The target is a STAS domain-containing protein from Shewanellaceae.

Target sequence: MAEFQNYNNYCKVTGRLARQDVVTLWPKQDTLLAAEVELMDLSALEFIDSSGIAFLFHLVEQQQQANKPLKLINPAEQLQPLIALYNLQTLFSEA

Starting nanobody, numbered sequentially along the chain: QVQLQESGGGLVQPGGSLRLSCAASGTSYRLKSMGWYRQAPGKERELVASIPFLDMTFYAESVEGRFTISRDNVKNTLYLQMNSLKPEDTAMYYCRDYVRKSWGQGTQVTVSS

Backbone model:
Amino acid sequence: MAEFQNYNNYCKVTGRLARQDVVTLWPKQDTLLAAEVELMDLSALEFIDSSGIAFLFHLVEQQQQANKPLKLINPAEQLQPLIALYNLQTLFSEA
Amino acid sequence: QVQLQESGGGLVQPGGSLRLSCAASGTSYRLKSMGWYRQAPGKERELVASIPFLDMTFYAESVEGRFTISRDNVKNTLYLQMNSLKPEDTAMYYCRDYVRKSWGQGTQVTVSS
């Protein structure tokens, strides 16, 4: 199951983020990101599927509604086909 | 500002059915990631069902197979179909907008023999 590790203004996401993990994380979604987080680092994700991607997009949308813009950075190589398939390039930082 | 209004609660015998509705009032706001929560007296509010995305639904174990969450995009209304109701389902039921983190005022469901 994925873990959200907060470090000042960024959050490192580790482990697996598949459908079952989204089900488990859904009730606690408001506790995953510290208030100051602006960047979500995906470099340590071991696995993600379409449900996991939708969950990350949901978190980005929540933060955008709260005027706390969140950017996803460092997608692992296995995420690249999914980013292309779902046209998600704008969710990832260009920095 | 979004205002959510629940309706459809009431008194029902065990084994009966109710359909709850949640609508946004007075705005061109579209429902997206939505859910139903409930709170019995003296207890914390707990998740009942969620529809995070159009193709995905989540249910609490205690209601799986008995409750069905759905959404009508034309009417912009969230529903909870509640079948095989038990006394343990007695609670105030709340609609939740996950994106805006807003709640409705609640509708009471009472299951009593």

All structures and outcomes here are computed, and none has been measured.

## Variant 1: S50V

What S50V does, basically, is reduce predicted binding. The binder's Ser50, in CDR2, packs against target Trp26 and hydrogen-bonds to it. Valine keeps only the packing, and nearby CDR2 contacts shift, perhaps because its branched side chain fits awkwardly. The starting design remains the parent, the best so far.

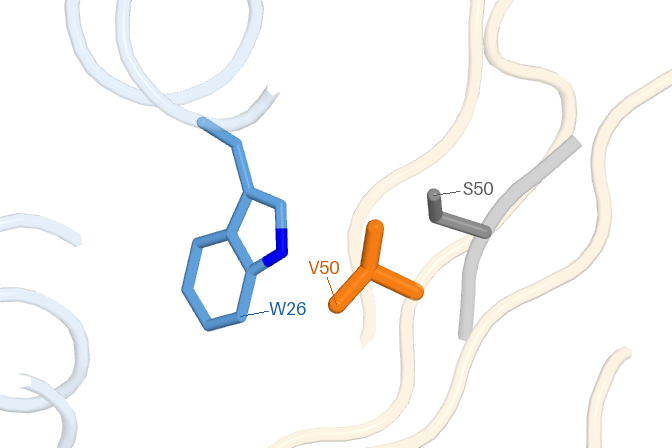
S50V beside target Trp26, with the old side chain gray, the new one orange and target residues blue. The close-ups each come from a single predicted structure, whose polar contacts are dashed; the text counts only contacts that most of the models share.

## Variant 2: Y98S+V99L

In the modelled complex, Y98S+V99L binds far less favorably than the parent, with no reliable pose. In the parent's CDR3, Tyr98 lies against target Trp26 and Gln29 and hydrogen-bonds to Trp26 and, through backbone, Gln62. Its neighbor Val99 meets target Glu61 and Gln65. Losing the aromatic ring is the likelier problem, but the pair cannot be separated, and both are dropped.

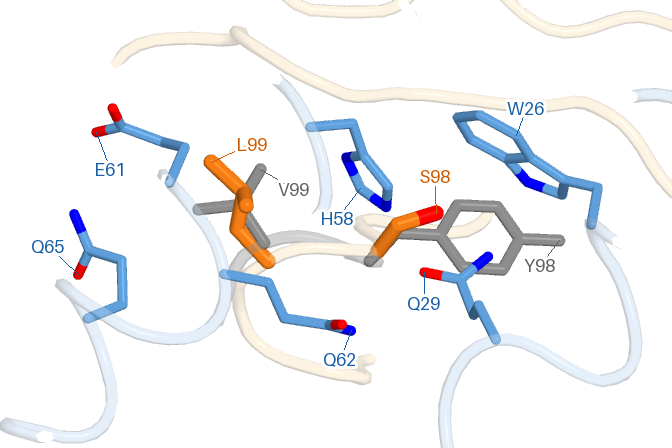
Y98S+V99L with target Trp26, Gln29, Glu61, Gln62 and Gln65.

## Variant 3: S50N+R100Q

With S50N+R100Q, affinity is expected to fall sharply. The model cannot place this variant with confidence. Asparagine may be a poor fit in serine's spot against target Trp26, while the binder's Arg100 only grazes target Gln65. Either substitution could be responsible, and neither is kept.

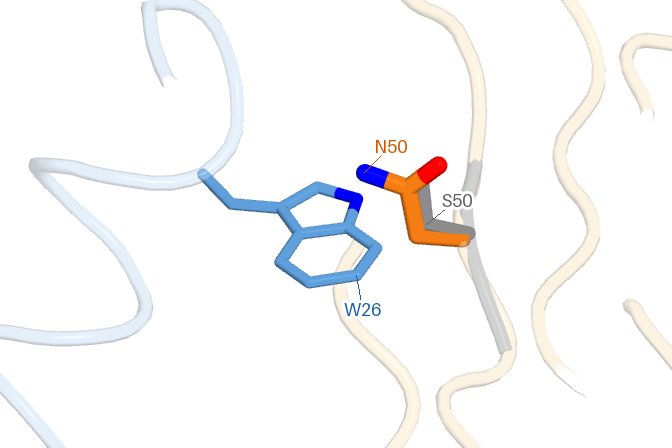
S50N near target Trp26, with the variant laid onto the parent's pose.

## Variant 4: K32T

K32T essentially leaves predicted binding as it was. Lys32, in CDR1, forms a salt bridge with target Glu61, whereas threonine makes no lasting contact. The charge pair seems to contribute little, as is common when water competes for the charges. The parent stands.

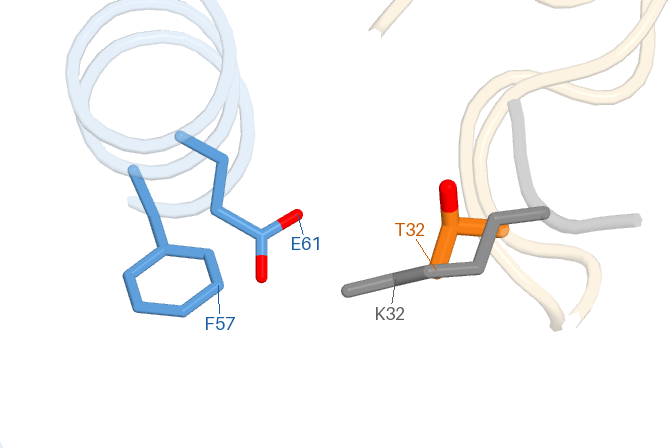
K32T with target Phe57 and Glu61.

## Variant 5: F53G

The modelled F53G variant binds much less favorably than the parent and has no dependable pose. The binder's Phe53 rests on target Ala54 and His58. Glycine removes that packing and makes the backbone more flexible, either of which could unseat CDR2. It is discarded.

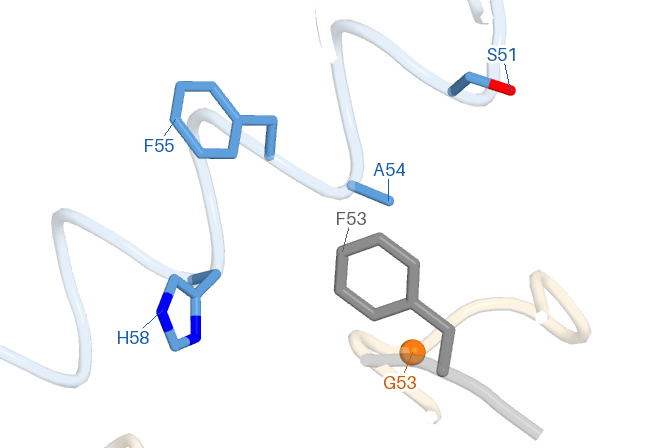
F53G with target Ser51, Ala54, Phe55 and His58.

## Variant 6: P52L

Given P52L, affinity is expected to rise. Leucine packs on target Trp26, as proline did, while the binder's Ser33 now reaches target His58 and its Leu54 reaches target Tyr86. A longer hydrophobic side chain plausibly fills the space better and lets the loops settle closer. This becomes the parent.

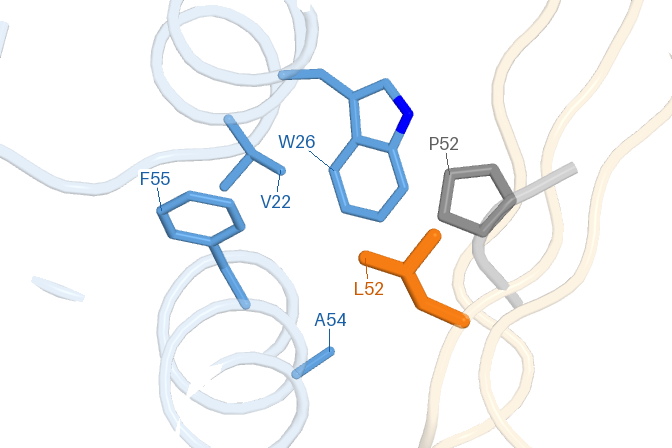
P52L with target Val22, Trp26, Ala54 and Phe55.

## Variant 7: F53P+M56V

What F53P+M56V does is boost predicted binding. In the current parent, Phe53 touches target Ala54, Phe57 and Leu88; proline sits against target Phe57 and His58. Binder position 56 trades methionine's contacts with target Val22 and Ser51 for valine's with Ser51 and Ala54. Compact, less flexible residues may suit this helical surface, though neither can take the credit alone. Both are carried forward.

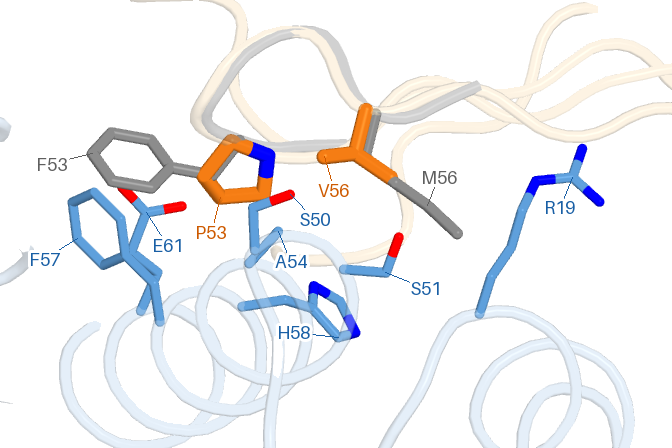
F53P+M56V with target Ser51, Ala54, Phe57 and His58.

## Variant 8: T57I

T57I is computed to bind about as favorably as the parent. This CDR2 residue hydrogen-bonds to target Arg19 through backbone, which isoleucine does equally well. The binder's Phe58 slides from target Trp26 toward Arg19 and Val22 at no evident cost. Threonine stays.

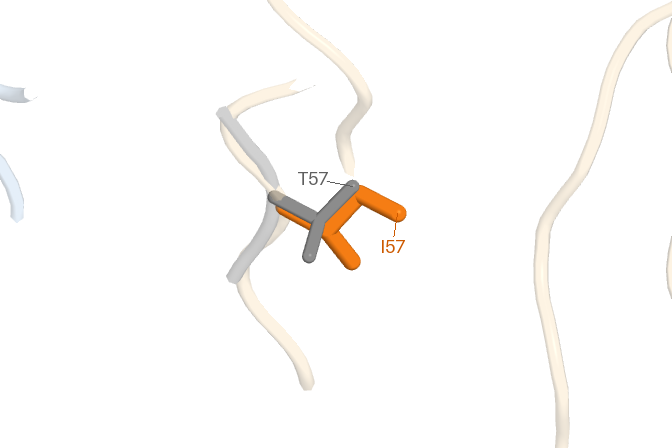
T57I, with no target residue close enough to be drawn.

## Variant 9: L52F

With L52F, affinity is predicted to drop steeply. Phenylalanine still touches target Trp26 but loses leucine's contact with target Ala54. The binder's Phe58 also leaves Trp26, and its Tyr98 loses the hydrogen bonds to target Trp26 and Gln62. The ring seems too bulky here, disturbing both CDR2 and CDR3, so leucine stays.

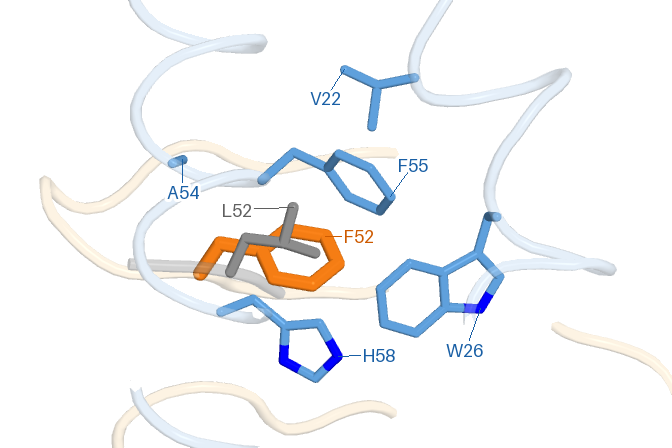
L52F with target Val22, Trp26, Ala54 and His58.

## Variant 10: F58Y+K101Y

F58Y+K101Y greatly reduces predicted binding. At binder position 58, tyrosine keeps target Val23 but exchanges Trp26 for Arg19 and Val22. In CDR3, Tyr101 gives up lysine's salt bridge with target Asp30 and instead packs and hydrogen-bonds with target Gln62. The new contacts apparently fail to compensate, but the loss cannot be assigned to either site. The parent is unchanged.

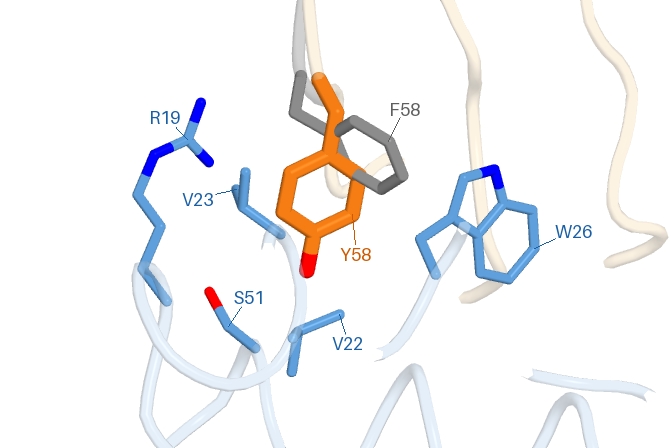
F58Y with target Arg19, Val22, Val23 and Trp26.

## Variant 11: K32Y

The simulated K32Y variant binds about as well as the parent. Lys32 now merely packs against target Glu61, and tyrosine does the same. As with threonine, this position appears undemanding, and lysine is retained.

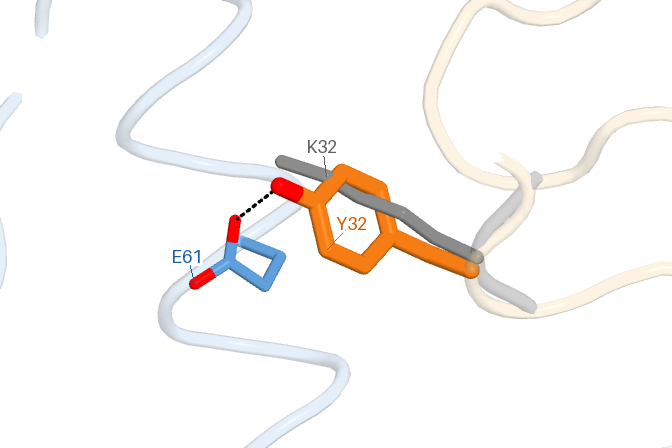
K32Y beside target Glu61.

## Variant 12: P53Q

After P53Q, affinity is expected to stay put. Glutamine keeps proline's contact with target Phe57 and loses His58, but packs against and hydrogen-bonds to target Glu61. It looks like an even trade, suggesting that the site needs neither a ring nor a purely hydrophobic residue. Proline stays.

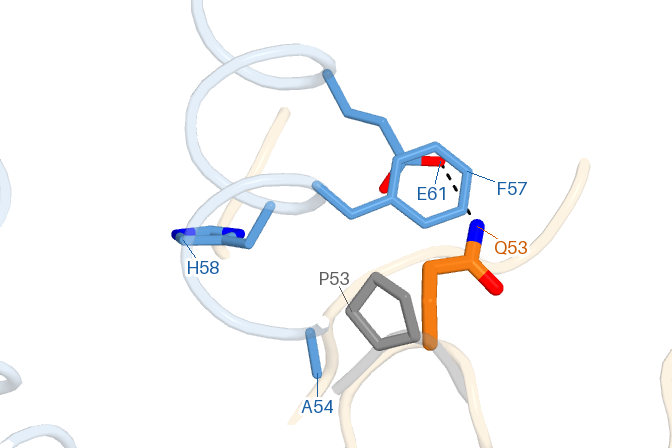
P53Q with target Phe57, His58 and Glu61.

## Variant 13: S33K

What S33K does is cut predicted binding severely. Ser33, in CDR1, tucks against target His58 and hydrogen-bonds to it; with lysine, no convincing pose emerges. There is probably no room for a long, charged side chain where serine fits so closely. It is not kept.

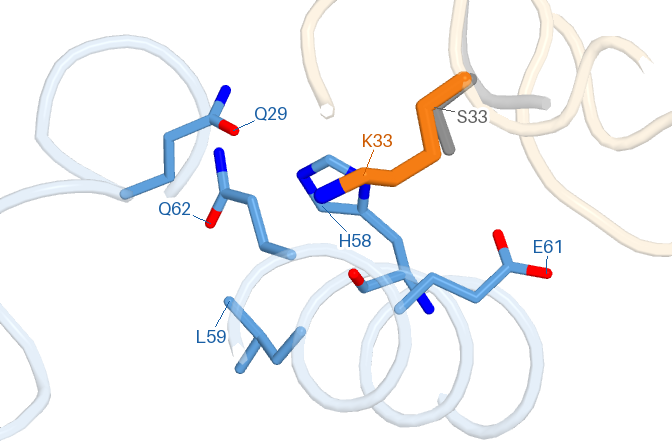
S33K near target Gln29, His58 and Gln62, with the variant laid onto the parent's pose.

## Variant 14: S50M

In the modelled complex, S50M binds about as favorably as the parent. Methionine packs on target Trp26 without serine's hydrogen bond, and the binder's Phe58 and Tyr98 lose their packing and hydrogen bond to Trp26, respectively. Serine's bond therefore looks replaceable. Flexible methionine may adapt where valine could not, although the two were tested in different parents. Serine stays.

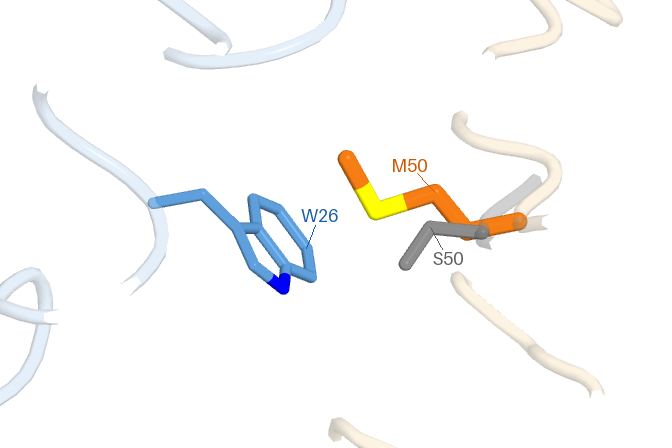
S50M beside target Trp26.

## Variant 15: K32R+L52F

With K32R+L52F, affinity is expected to fall a long way. Arg32 touches target Phe57 instead of Glu61. Phe52 again loses target Ala54, the binder's Phe58 and Tyr98 loosen their hold on target Trp26, and its Pro53 leaves target His58. L52F alone was similarly damaging, so it is the likely cause. Both are dropped.

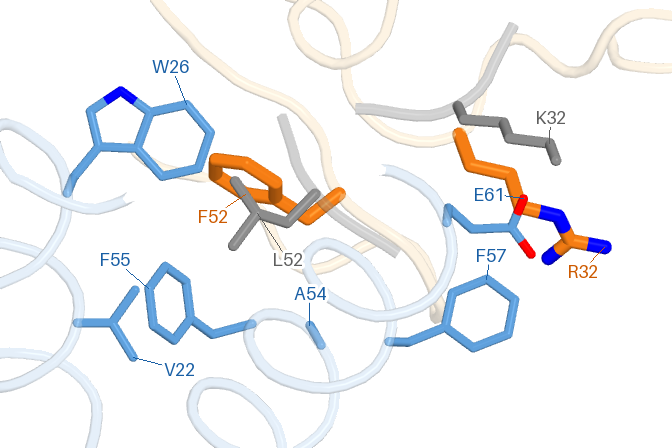
K32R+L52F with target Trp26, Ala54, Phe57 and Glu61.

## Variant 16: V99I

V99I leaves predicted binding basically unchanged. Isoleucine adds target Gln62 to valine's contacts with Glu61 and Gln65, while the binder's Arg100 leaves Gln65 and its Lys101 loses the salt bridge to target Asp30. Gains and losses may cancel, and that bridge seems dispensable here. The parent stands.

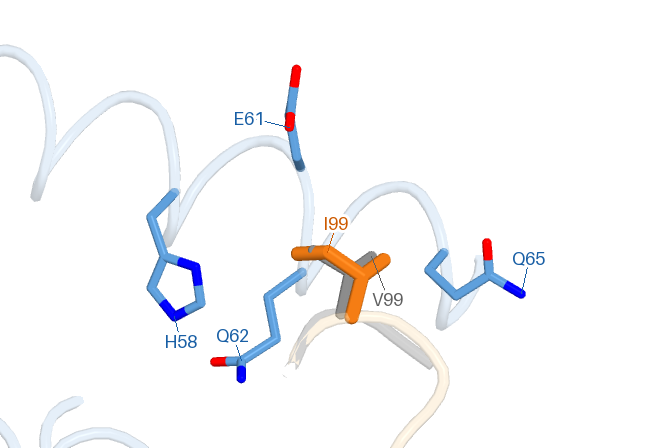
V99I with target Glu61, Gln62 and Gln65.

## Variant 17: V99T

The V99T variant is predicted to bind less favorably than the parent. Threonine keeps target Gln65 but loses Glu61, and the binder's Lys101 picks up target Gln62. Since threonine is nearly valine's shape, the site probably prefers a nonpolar surface against the aliphatic stems of these polar side chains. Valine stays.

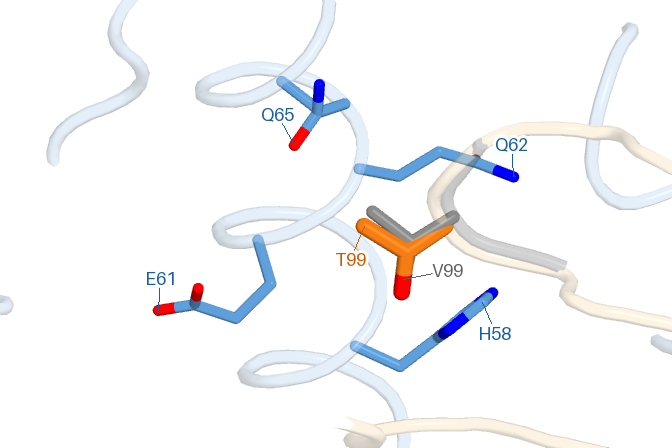
V99T with target Glu61, Gln62 and Gln65.

## Variant 18: P53F+R100Q

Given P53F+R100Q, affinity is expected to decrease greatly. The restored Phe53 returns to target Ala54, Phe57 and Leu88, leaving His58, and Gln100 hydrogen-bonds to target Gln65, where arginine packed. The binder's Tyr37 gains a hydrogen bond to target Trp26, but its Tyr98 loses one, and its Thr57 lets go of target Arg19. The larger ring may shift the pose, yet R100Q has now appeared in two poor pairs and could also be responsible. Neither is kept.

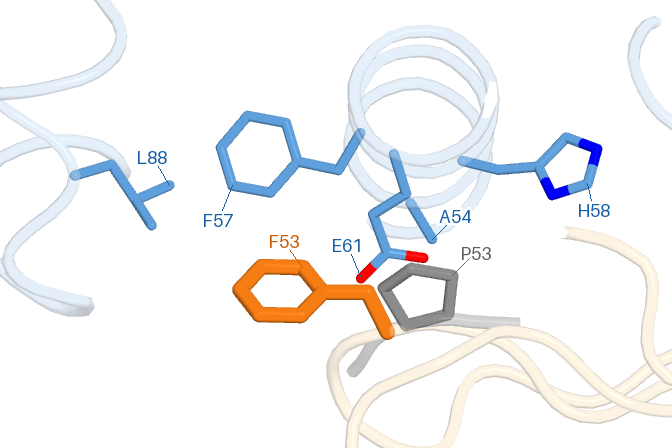
P53F with target Ala54, Phe57, His58 and Leu88.

## Variant 19: F58L

What F58L does is improve predicted binding. The binder's Phe58 packs on target Val23 and Trp26; leucine packs on Val22 and Trp26. The ring slid off Trp26 in several variants, so a smaller aliphatic side chain may seat more comfortably in this hydrophobic patch. The substitution is carried forward.

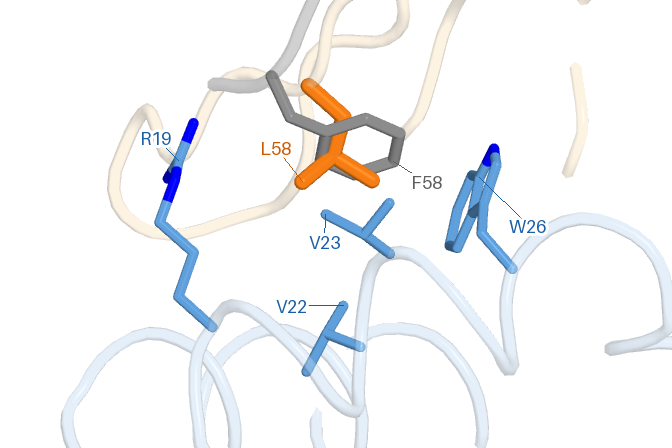
F58L with target Val22, Val23 and Trp26.

## What the target wants

The best design carries P52L+F53P+M56V+F58L. It has a confidently modelled interface and is predicted to bind far better than the start.

Final sequence: QVQLQESGGGLVQPGGSLRLSCAASGTSYRLKSMGWYRQAPGKERELVASILPLDVTLYAESVEGRFTISRDNVKNTLYLQMNSLKPEDTAMYYCRDYVRKSWGQGTQVTVSS

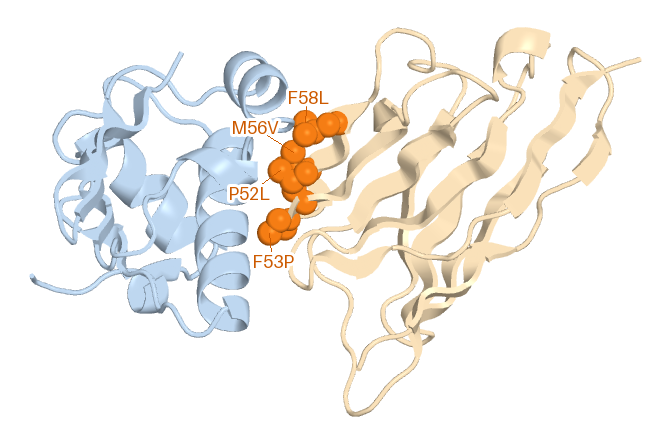
The final complex, with the target pale blue, the binder pale orange and side chains that differ from the start as orange spheres.

The predictions favor close, moderately sized packing against the target's helices, centered on Trp26. The binder surrounds this tryptophan with Ser50, Leu52, Leu58 and Tyr98. Leucine does better than phenylalanine at both 52 and 58. Position 50 accepts serine or methionine, with valine doing worse, and Tyr98 is worth preserving, though it was only changed in a pair.

Along target Ser51, Ala54, Phe57 and His58, the models favor the binder's compact Pro53 and Val56 together, with glutamine also tolerated at 53. They favor keeping the small Ser33 against target His58, and valine or isoleucine at binder position 99 against target Glu61 and Gln65. The binder's Leu54 covers target Tyr86, and its residue 57 holds target Arg19 through backbone, with either threonine or isoleucine.

The salt bridges from binder positions 32 and 101 appear secondary. The predictions argue against phenylalanine at binder position 52, glycine at 53, lysine at 33 and threonine at 99, and call for caution with R100Q and the other substitutions seen only in unfavorable pairs.